The target was a YCII-related domain-containing protein from Chitinophaga.

Target sequence: MKHLFIAMLLFAGTAQKSQPMKAFVVLVKVPSTYTTELAKSVNPKWEKAIADWKATGHYITSFAYPGESRVINPTEEKGNMKQVSSILLRTENIDEATELAKACPILAYGGSVEIREIPKGAPQIFEATAALHQQ

Starting minibinder sequence: SDAEIDALIERAVRVARENYGVPESSIRARVEVFDADDDPEALRAGERIAKRVARRLKLVVGPPEQDDDGIWVIRVFSPDDPDNQ

Structure prediction before any mutation:
């Protein structure tokens, strides 16, 4: 039996003809006051945000890296924020990706997100976009 | 099963409407079928899903088309949308 990979995407407005989806990274940054204990309490809200993005076909994958870092050629710090994860979303345009990124729970805890387009040719992780077909 | 497909559609519609603030009349969809170039059953499964989405949202199903990446895409849109002319 063949495994079918089918993704259903729901979006706002009137898509033009079959335009390819674009990939976006959401760079998640938290202040030093965002402790490990606070992060644990926020996890259920992350689970909900991811489930919602999956349900509408927008989620690709995410990476968390909150641990120790090494910096080569450090520059002056511009704030007290630390980048701790990356979320990859697929949408038609950056405005949609920005709206979806508002579901990031760290925003209510002094966090910040930056959204950037990943140009065509970046790796695709289709299994992470919630195939409707798995047995 | 069709019941599982309908449940996924209802969840997606609820998320779009309630969490993203998209009015139901503004929701559009597309169904992407991967690795289906030589498998007409895969494309038929995608068309079946698209028809159920269209029925749920009172939309129409477009013809299957390949995008620039070779993925088969089935649009679900309104006959009133601008590029349906």
């Amino acid at each position: 039996m063949k495994h079918l990979f089918i993704a259903m995407l729901l979006f706002a407005g009137t898509a033009q003809k079959s335009q390819p989806m674009k990939a976006f990274v959401v760079l998640v940054k938290v202040p030093s006051t965002y402790t490990t204990e606070l992060a644990k309490s926020v996890n259920p809200k992350w689970e909900k945000a991811i489930a919602d993005w999956k349900a509408t076909g927008h989620y690709i994958t995410s990476f968390a890296y909150p641990g120790e870092s090494r910096v080569i050629n450090p520059t002056e710090e511009k704030g007290n924020m630390k980048q701790v994860s990356s979320i990859l979303l697929r949408t038609e345009n950056i405005d949609e990706a920005t709206e979806l990124a508002k579901a990031c729970p760290i925003l209510a805890y002094g966090g910040s997100v930056e959204i950037r387009e990943i140009p065509k040719g970046a790796p695709q992780i289709f299994e992470a976009t919630a195939a409707l077909h798995q047995q | 099963s069709d019941a599982e497909i309908d449940a996924l559609i209802e969840r997606a519609v609820r998320v779009a409407r309630e969490n993203y603030g998209v009015p139901e009349s503004s929701i559009r969809a597309r169904v992407e079928v991967f690795d289906a170039d030589d498998d007409p059953e895969a494309l038929r499964a995608g068309e079946r899903i698209a028809k159920r989405v269209a029925r749920r949202l009172k939309l129409v199903v477009g013809p299957p088309e390949q995008d620039d990446d070779g993925i088969w895409v089935i649009r679900v849109f309104s006959p009133d949308d601008p590029d349906n002319q």

All structures and binding changes here came from computer predictions, and none were measured.

With Tyr20 to Arg and Ser26 to Lys in place, the binder was predicted to outperform the starting design. Arg20, on the binder's first helix, kept tyrosine's hydrogen bonds to the target's Thr56 and Asp52 backbone and its packing against Leu100, but lost the bond to the Trp53 backbone. Loop position 26 held the target's Gly13 through its backbone either way. These contacts did not explain the gain or single out either substitution. The mutant became the reference, the design to beat.

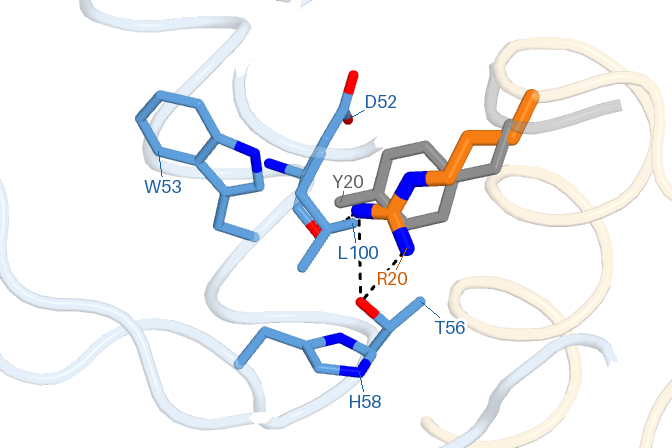
Tyr20 to Arg near the target's Asp52, Thr56 and Leu100, with the old side chain gray, the new one orange and target residues blue. Only one of the repeated predictions is pictured each time, with dashes for its possible hydrogen bonds; the discussion ignores those that don't recur across predictions.

Val15 to Ile and Asp35 to Thr made the binder less sticky in the prediction. Ile15, on the first helix, lay against the target's Asp52 and Thr56 as valine had, while loop residue 35 swapped packing on the target's Leu4 for a bond to the His3 backbone. The binder's Asn19 and Arg20 lost their hydrogen bonds to the target's helix, perhaps displaced by the larger isoleucine.

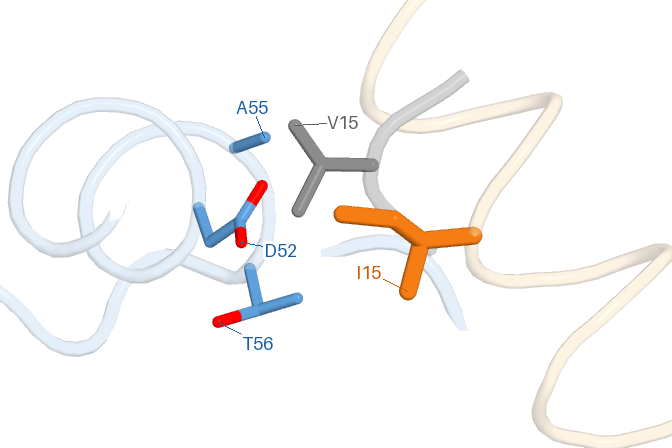
Val15 to Ile beside the target's Asp52, Ala55 and Thr56.

Under Ala16 to Leu, predicted affinity went up. Alanine had made no steady contact from this spot on the first helix, whereas leucine reached the target's Leu10 and Phe11. Covering those greasy side chains probably outweighed the loss of a few contacts elsewhere. This mutant became the reference.

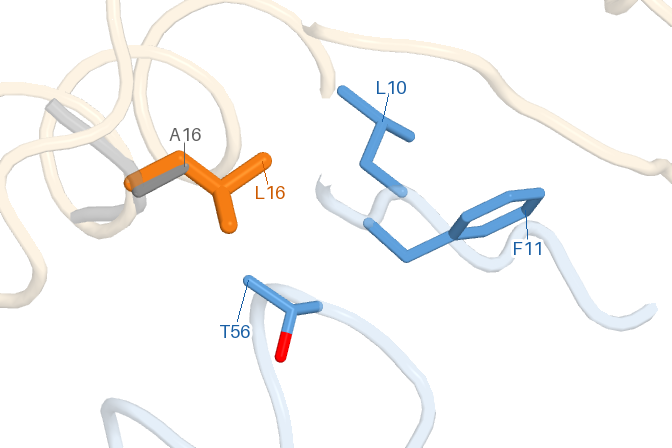
Ala16 to Leu with the target's Leu10, Phe11 and Thr56.

For Arg11 to His with Gly46 to Ser, the computed consequence was a large loss. Arg11, on the first helix, had rested on the target's Ala55, and Gly46, on the second, had only grazed the target's Ile6. The mutant could not be placed reliably on the target, leaving the cause unclear.

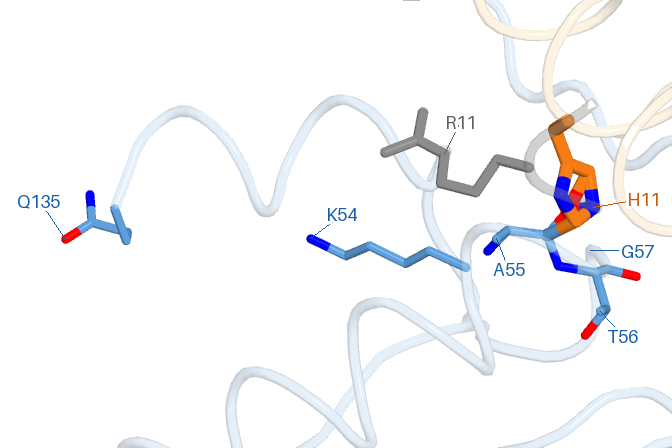
Arg11 to His near the target's Lys54, Ala55 and Thr56.

Carrying Leu16 to Phe and Ile27 to Leu, the binder was predicted to fall far short of the reference. Phe16 still met the target's Leu10 and Phe11 and added Thr56, but Leu27, on the binder's first strand, only brushed the target's Leu10, where isoleucine had packed. The binder's Arg20 also lost its bond to the target's Thr56. Either the bulky ring or the altered branching could have upset the fit.

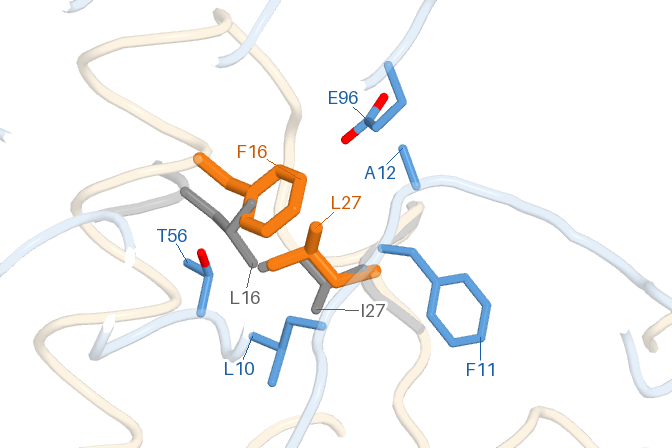
Leu16 to Phe and Ile27 to Leu around the target's Leu10, Phe11 and Thr56.

Phe34 to His left the binder less sticky in the model. This first-strand position kept its backbone bond and packing with the target's Phe5 but lost touch with Thr129, and the binder's Arg30 lost a salt bridge to the target's Glu92. The smaller, more polar ring probably covered this patch less well.

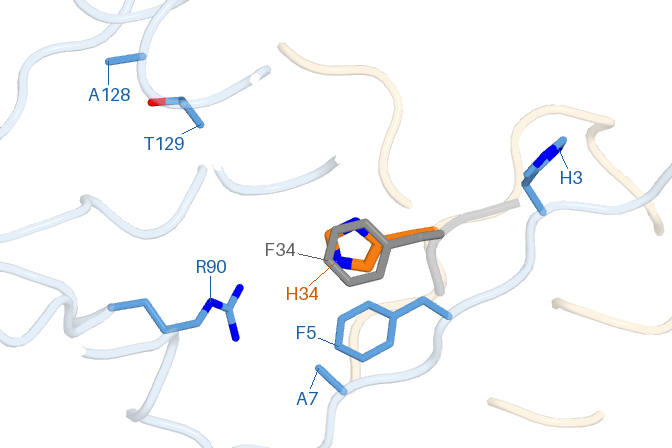
Phe34 to His near the target's Phe5 and Thr129.

When Asn19 to Arg accompanied Phe34 to His, predicted affinity rose. On the first helix, asparagine's hydrogen bond to the target's Asp52 became a salt bridge, and arginine also lay along the target's Lys48 despite their like charges. His34 behaved as before. Since it had been a setback alone, the gain pointed to Arg19 and probably to its charge pairing. Both substitutions entered the reference.

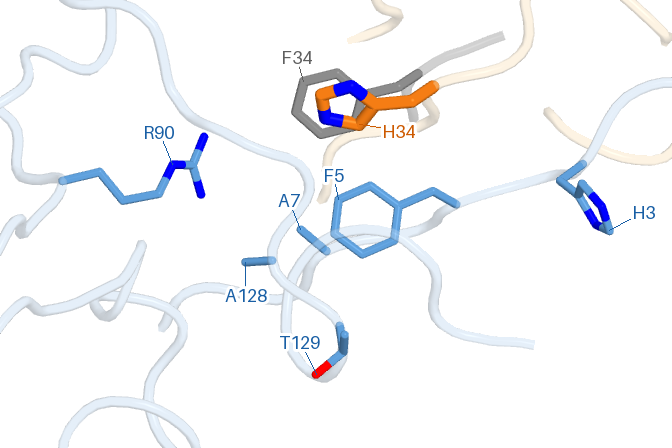
Phe34 to His, one of this mutant's two substitutions, with the target's Phe5, Ala7 and Thr129.

Asp35 to Asn with Asp68 to Glu made essentially no difference to modelled binding. Asn35 moved from the target's Leu4 to Lys2 and His3, and Glu68 formed a salt bridge with the target's Lys120 where aspartate had made no steady contact. Both sat in binder loops, where flexibility and exposure to water may have made new contacts worth little. Neither was kept.

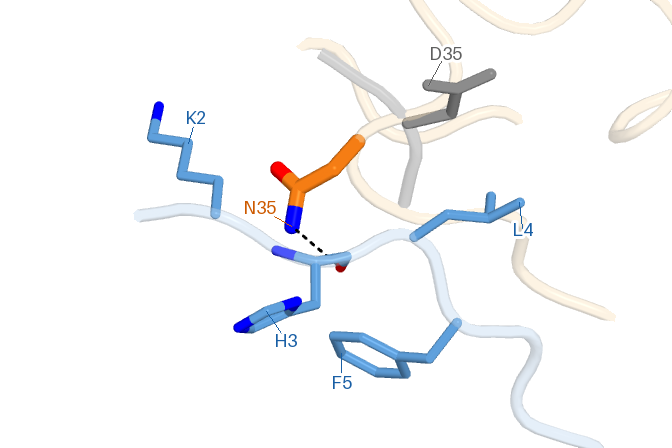
Asp35 to Asn beside the target's Lys2, His3 and Leu4.

With Leu8 to Phe and Ile9 to Tyr on its first helix, the binder was predicted to do much worse than the reference. Phe8 reached the target's Ala55 and Leu132, where leucine had only skimmed Met8, but Tyr9 gave up most of isoleucine's contact with the target's Met8. The binder's Arg20 and Ile27 also came away from the target's Thr56 and Leu10, suggesting that the added bulk shifted the helix.

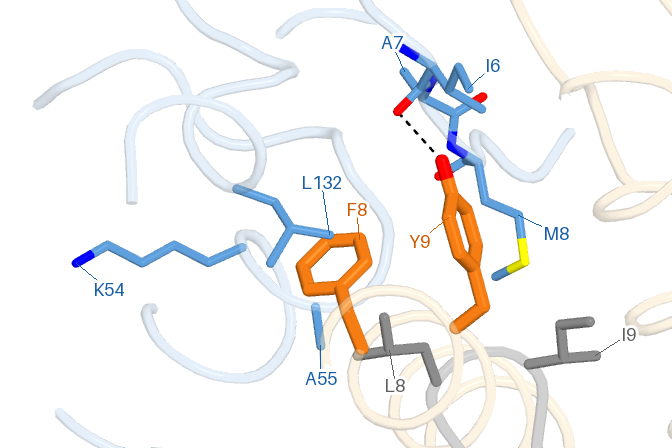
Leu8 to Phe and Ile9 to Tyr near the target's Met8, Ala55 and Leu132.

Ile27 to Tyr rendered the binder far less sticky in the prediction. Tyrosine packed on the target's Ala12 instead of Leu10, and the binder's Arg20 lost the target's Thr56. Leucine here had also loosened the contact with Leu10, so isoleucine's particular shape seemed to matter beyond its being hydrophobic.

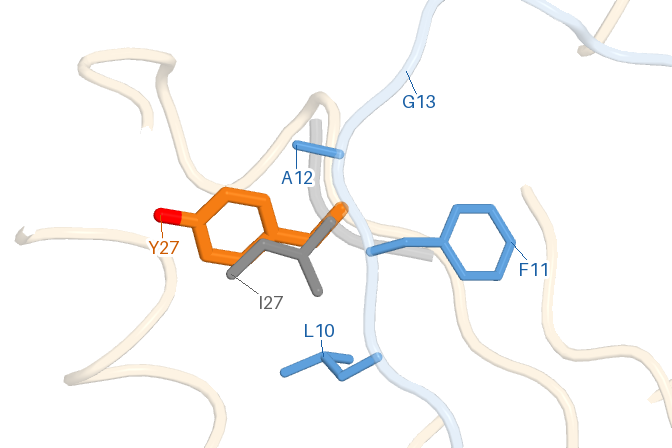
Ile27 to Tyr alongside the target's Leu10, Phe11 and Ala12.

Under Arg19 to Asn and Arg44 to Ala, computed affinity dropped. Position 19 went back to a simple hydrogen bond with the target's Asp52, giving up the salt bridge and the packing on Lys48. Position 44, on the second helix, had no lasting target contact in either form. The result supported the case for Arg19, though an indirect effect of Ala44 remained possible.

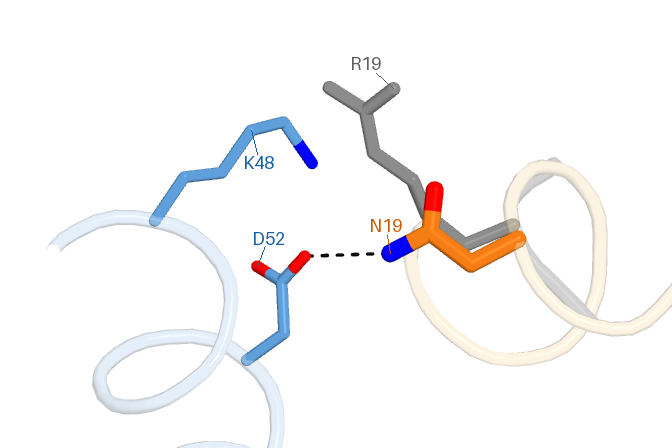
Arg19 to Asn with the target's Lys48 and Asp52.

For Ala12 to Tyr with Lys26 to Thr, the predicted effect on complex formation was a heavy loss. Ala12, on the first helix, had nestled against the target's Leu10 and Thr56, while Lys26 had bonded to the target's Gly13 through its backbone. No trustworthy bound structure emerged. Crowding by tyrosine was a plausible cause, but the two substitutions could not be separated.

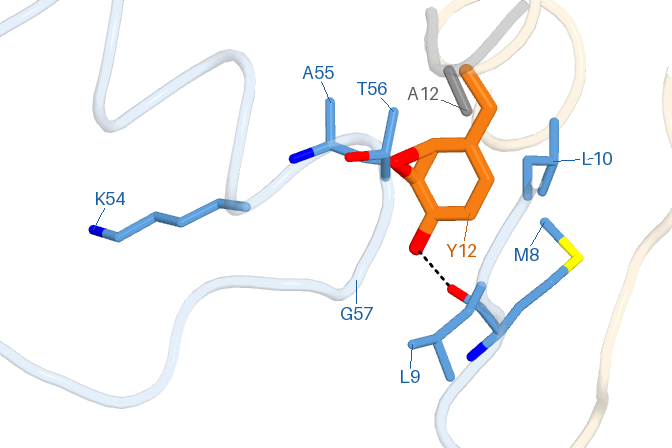
Ala12 to Tyr among the target's Leu10, Ala55 and Thr56.

With Glu32 to Val and Asp83 to Val, the binder was expected to trail the reference badly. Val32, on the first strand, kept the backbone bond to the target's Ala7 but lost glutamate's packing on Leu9 and salt bridge with Arg90. In the binder's tail, Val83 dropped aspartate's contact with the target's Lys17. Both substitutions removed an acid beside a basic target residue, a likely source of the penalty.

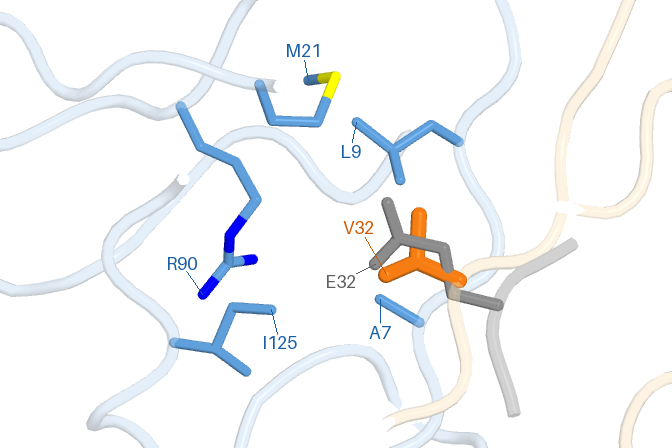
Glu32 to Val near the target's Ala7, Leu9 and Arg90.

Arg30 to Ala and Ile49 to Tyr made the modelled binder much less sticky. Ala30, on the first strand, retained the backbone bond to the target's Leu9 but lost arginine's reach to Met21 and the Gln19 backbone. Tyr49, on the second helix, met the target's Ile6 as isoleucine had, while the binder's Arg20 again lost the target's Thr56. Lost reach, added bulk or both could have been responsible.

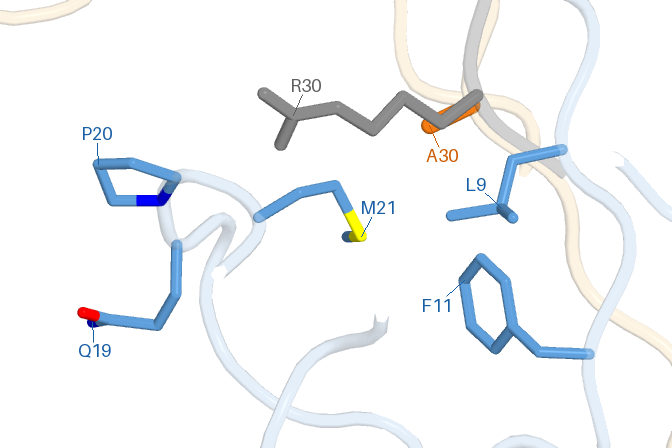
Arg30 to Ala with the target's Leu9, Gln19 and Met21.

Under Asp37 to Trp and Val53 to Leu, predicted affinity fell. Loop position 37 hardly met the target in either form. Leu53, on the second helix, added the target's Leu10 to valine's contact with Met8, but the binder's Leu16 and Arg20 both left the target's Thr56. The extra packing may have come at the expense of the first helix's fit.

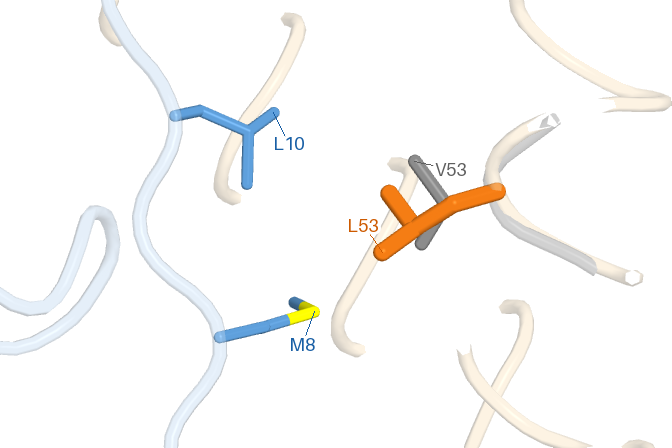
Val53 to Leu beside the target's Met8 and Leu10.

Arg30 to Asn with Asp83 to Glu came out as a large loss in computed binding. Asn30 kept the backbone pairing with the target's Leu9 and touched Phe11 but, like alanine, missed Gln19 and Met21. Glu83 stayed on the target's Lys17 and gained a hydrogen bond to it. That made the shortened side chain at position 30 the likelier cause, although it was never tested alone.

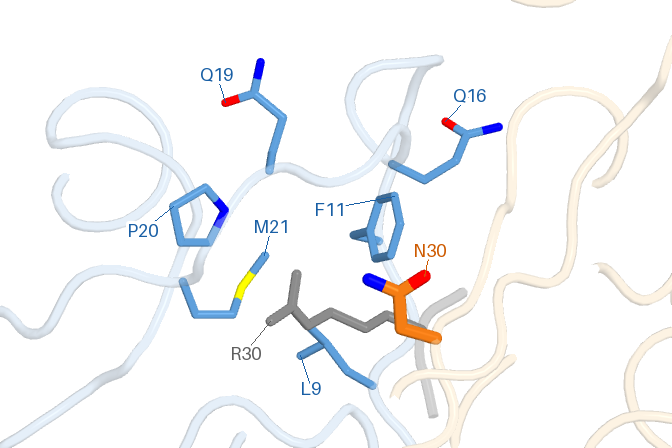
Arg30 to Asn near the target's Phe11, Gln19 and Met21.

With Ala12 to Met in place, the binder was predicted to perform far below the reference. Alanine had fitted against the target's Leu10 and Thr56, whereas the methionine mutant had no dependable bound arrangement. Together with the tyrosine result, this suggested too little room for a large side chain, even a flexible one.

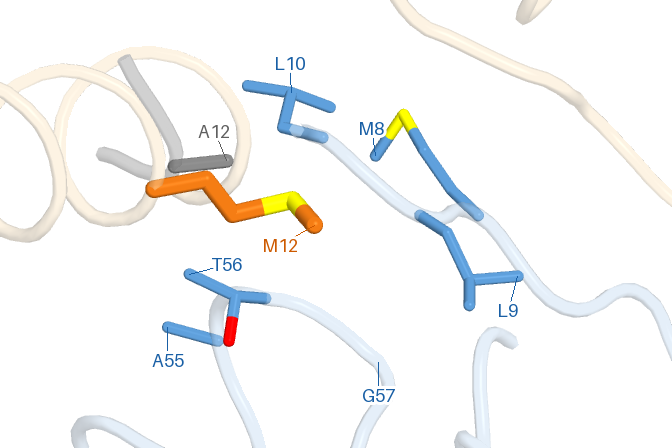
Ala12 to Met among the target's Met8, Leu10 and Thr56.

The best design overall carried Ala16 to Leu, Asn19 to Arg, Tyr20 to Arg, Ser26 to Lys and Phe34 to His. It was predicted to bind far better than the starting design, and its modelled interface was well defined.

Final sequence: SDAEIDALIERAVRVLRERRGVPESKIRARVEVHDADDDPEALRAGERIAKRVARRLKLVVGPPEQDDDGIWVIRVFSPDDPDNQ

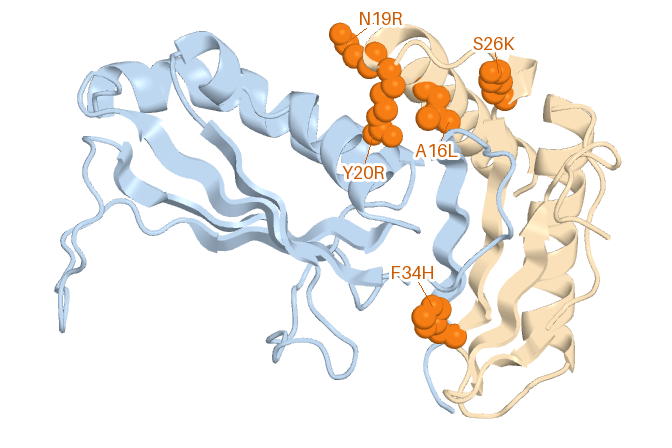
The final complex, with the target pale blue, the binder pale orange and side chains that differ from the start shown as orange spheres.

Against this target, the predictions favored a binder strand pairing its backbone with the target's Phe5 to Phe11, and a helix lying against the target's Leu10, Asp52 and Thr56. On the binder's helix, they favored a small alanine at 12, leucine at 16 to cover the target's Leu10 and Phe11, and arginine at 19 to pair with its Asp52. On the binder's strand, they favored isoleucine at 27 and, judging from paired substitutions, a long arginine at 30 reaching the target's Gln19 and Met21 and a glutamate at 32 facing its Arg90. The binder's His34 came along with Arg19, and phenylalanine did better there in the direct comparison.

The predictions disfavored large side chains at binder positions 12 and 27 and, less certainly, extra bulk at 8, 9, 15, 16, 49 and 53 in the best design. Added loop contacts brought no clear benefit. The recurring warning sign was the hydrogen bond from the binder's Arg20 to the target's Thr56: every mutant seen to lose it was predicted to bind worse, whatever it gained elsewhere.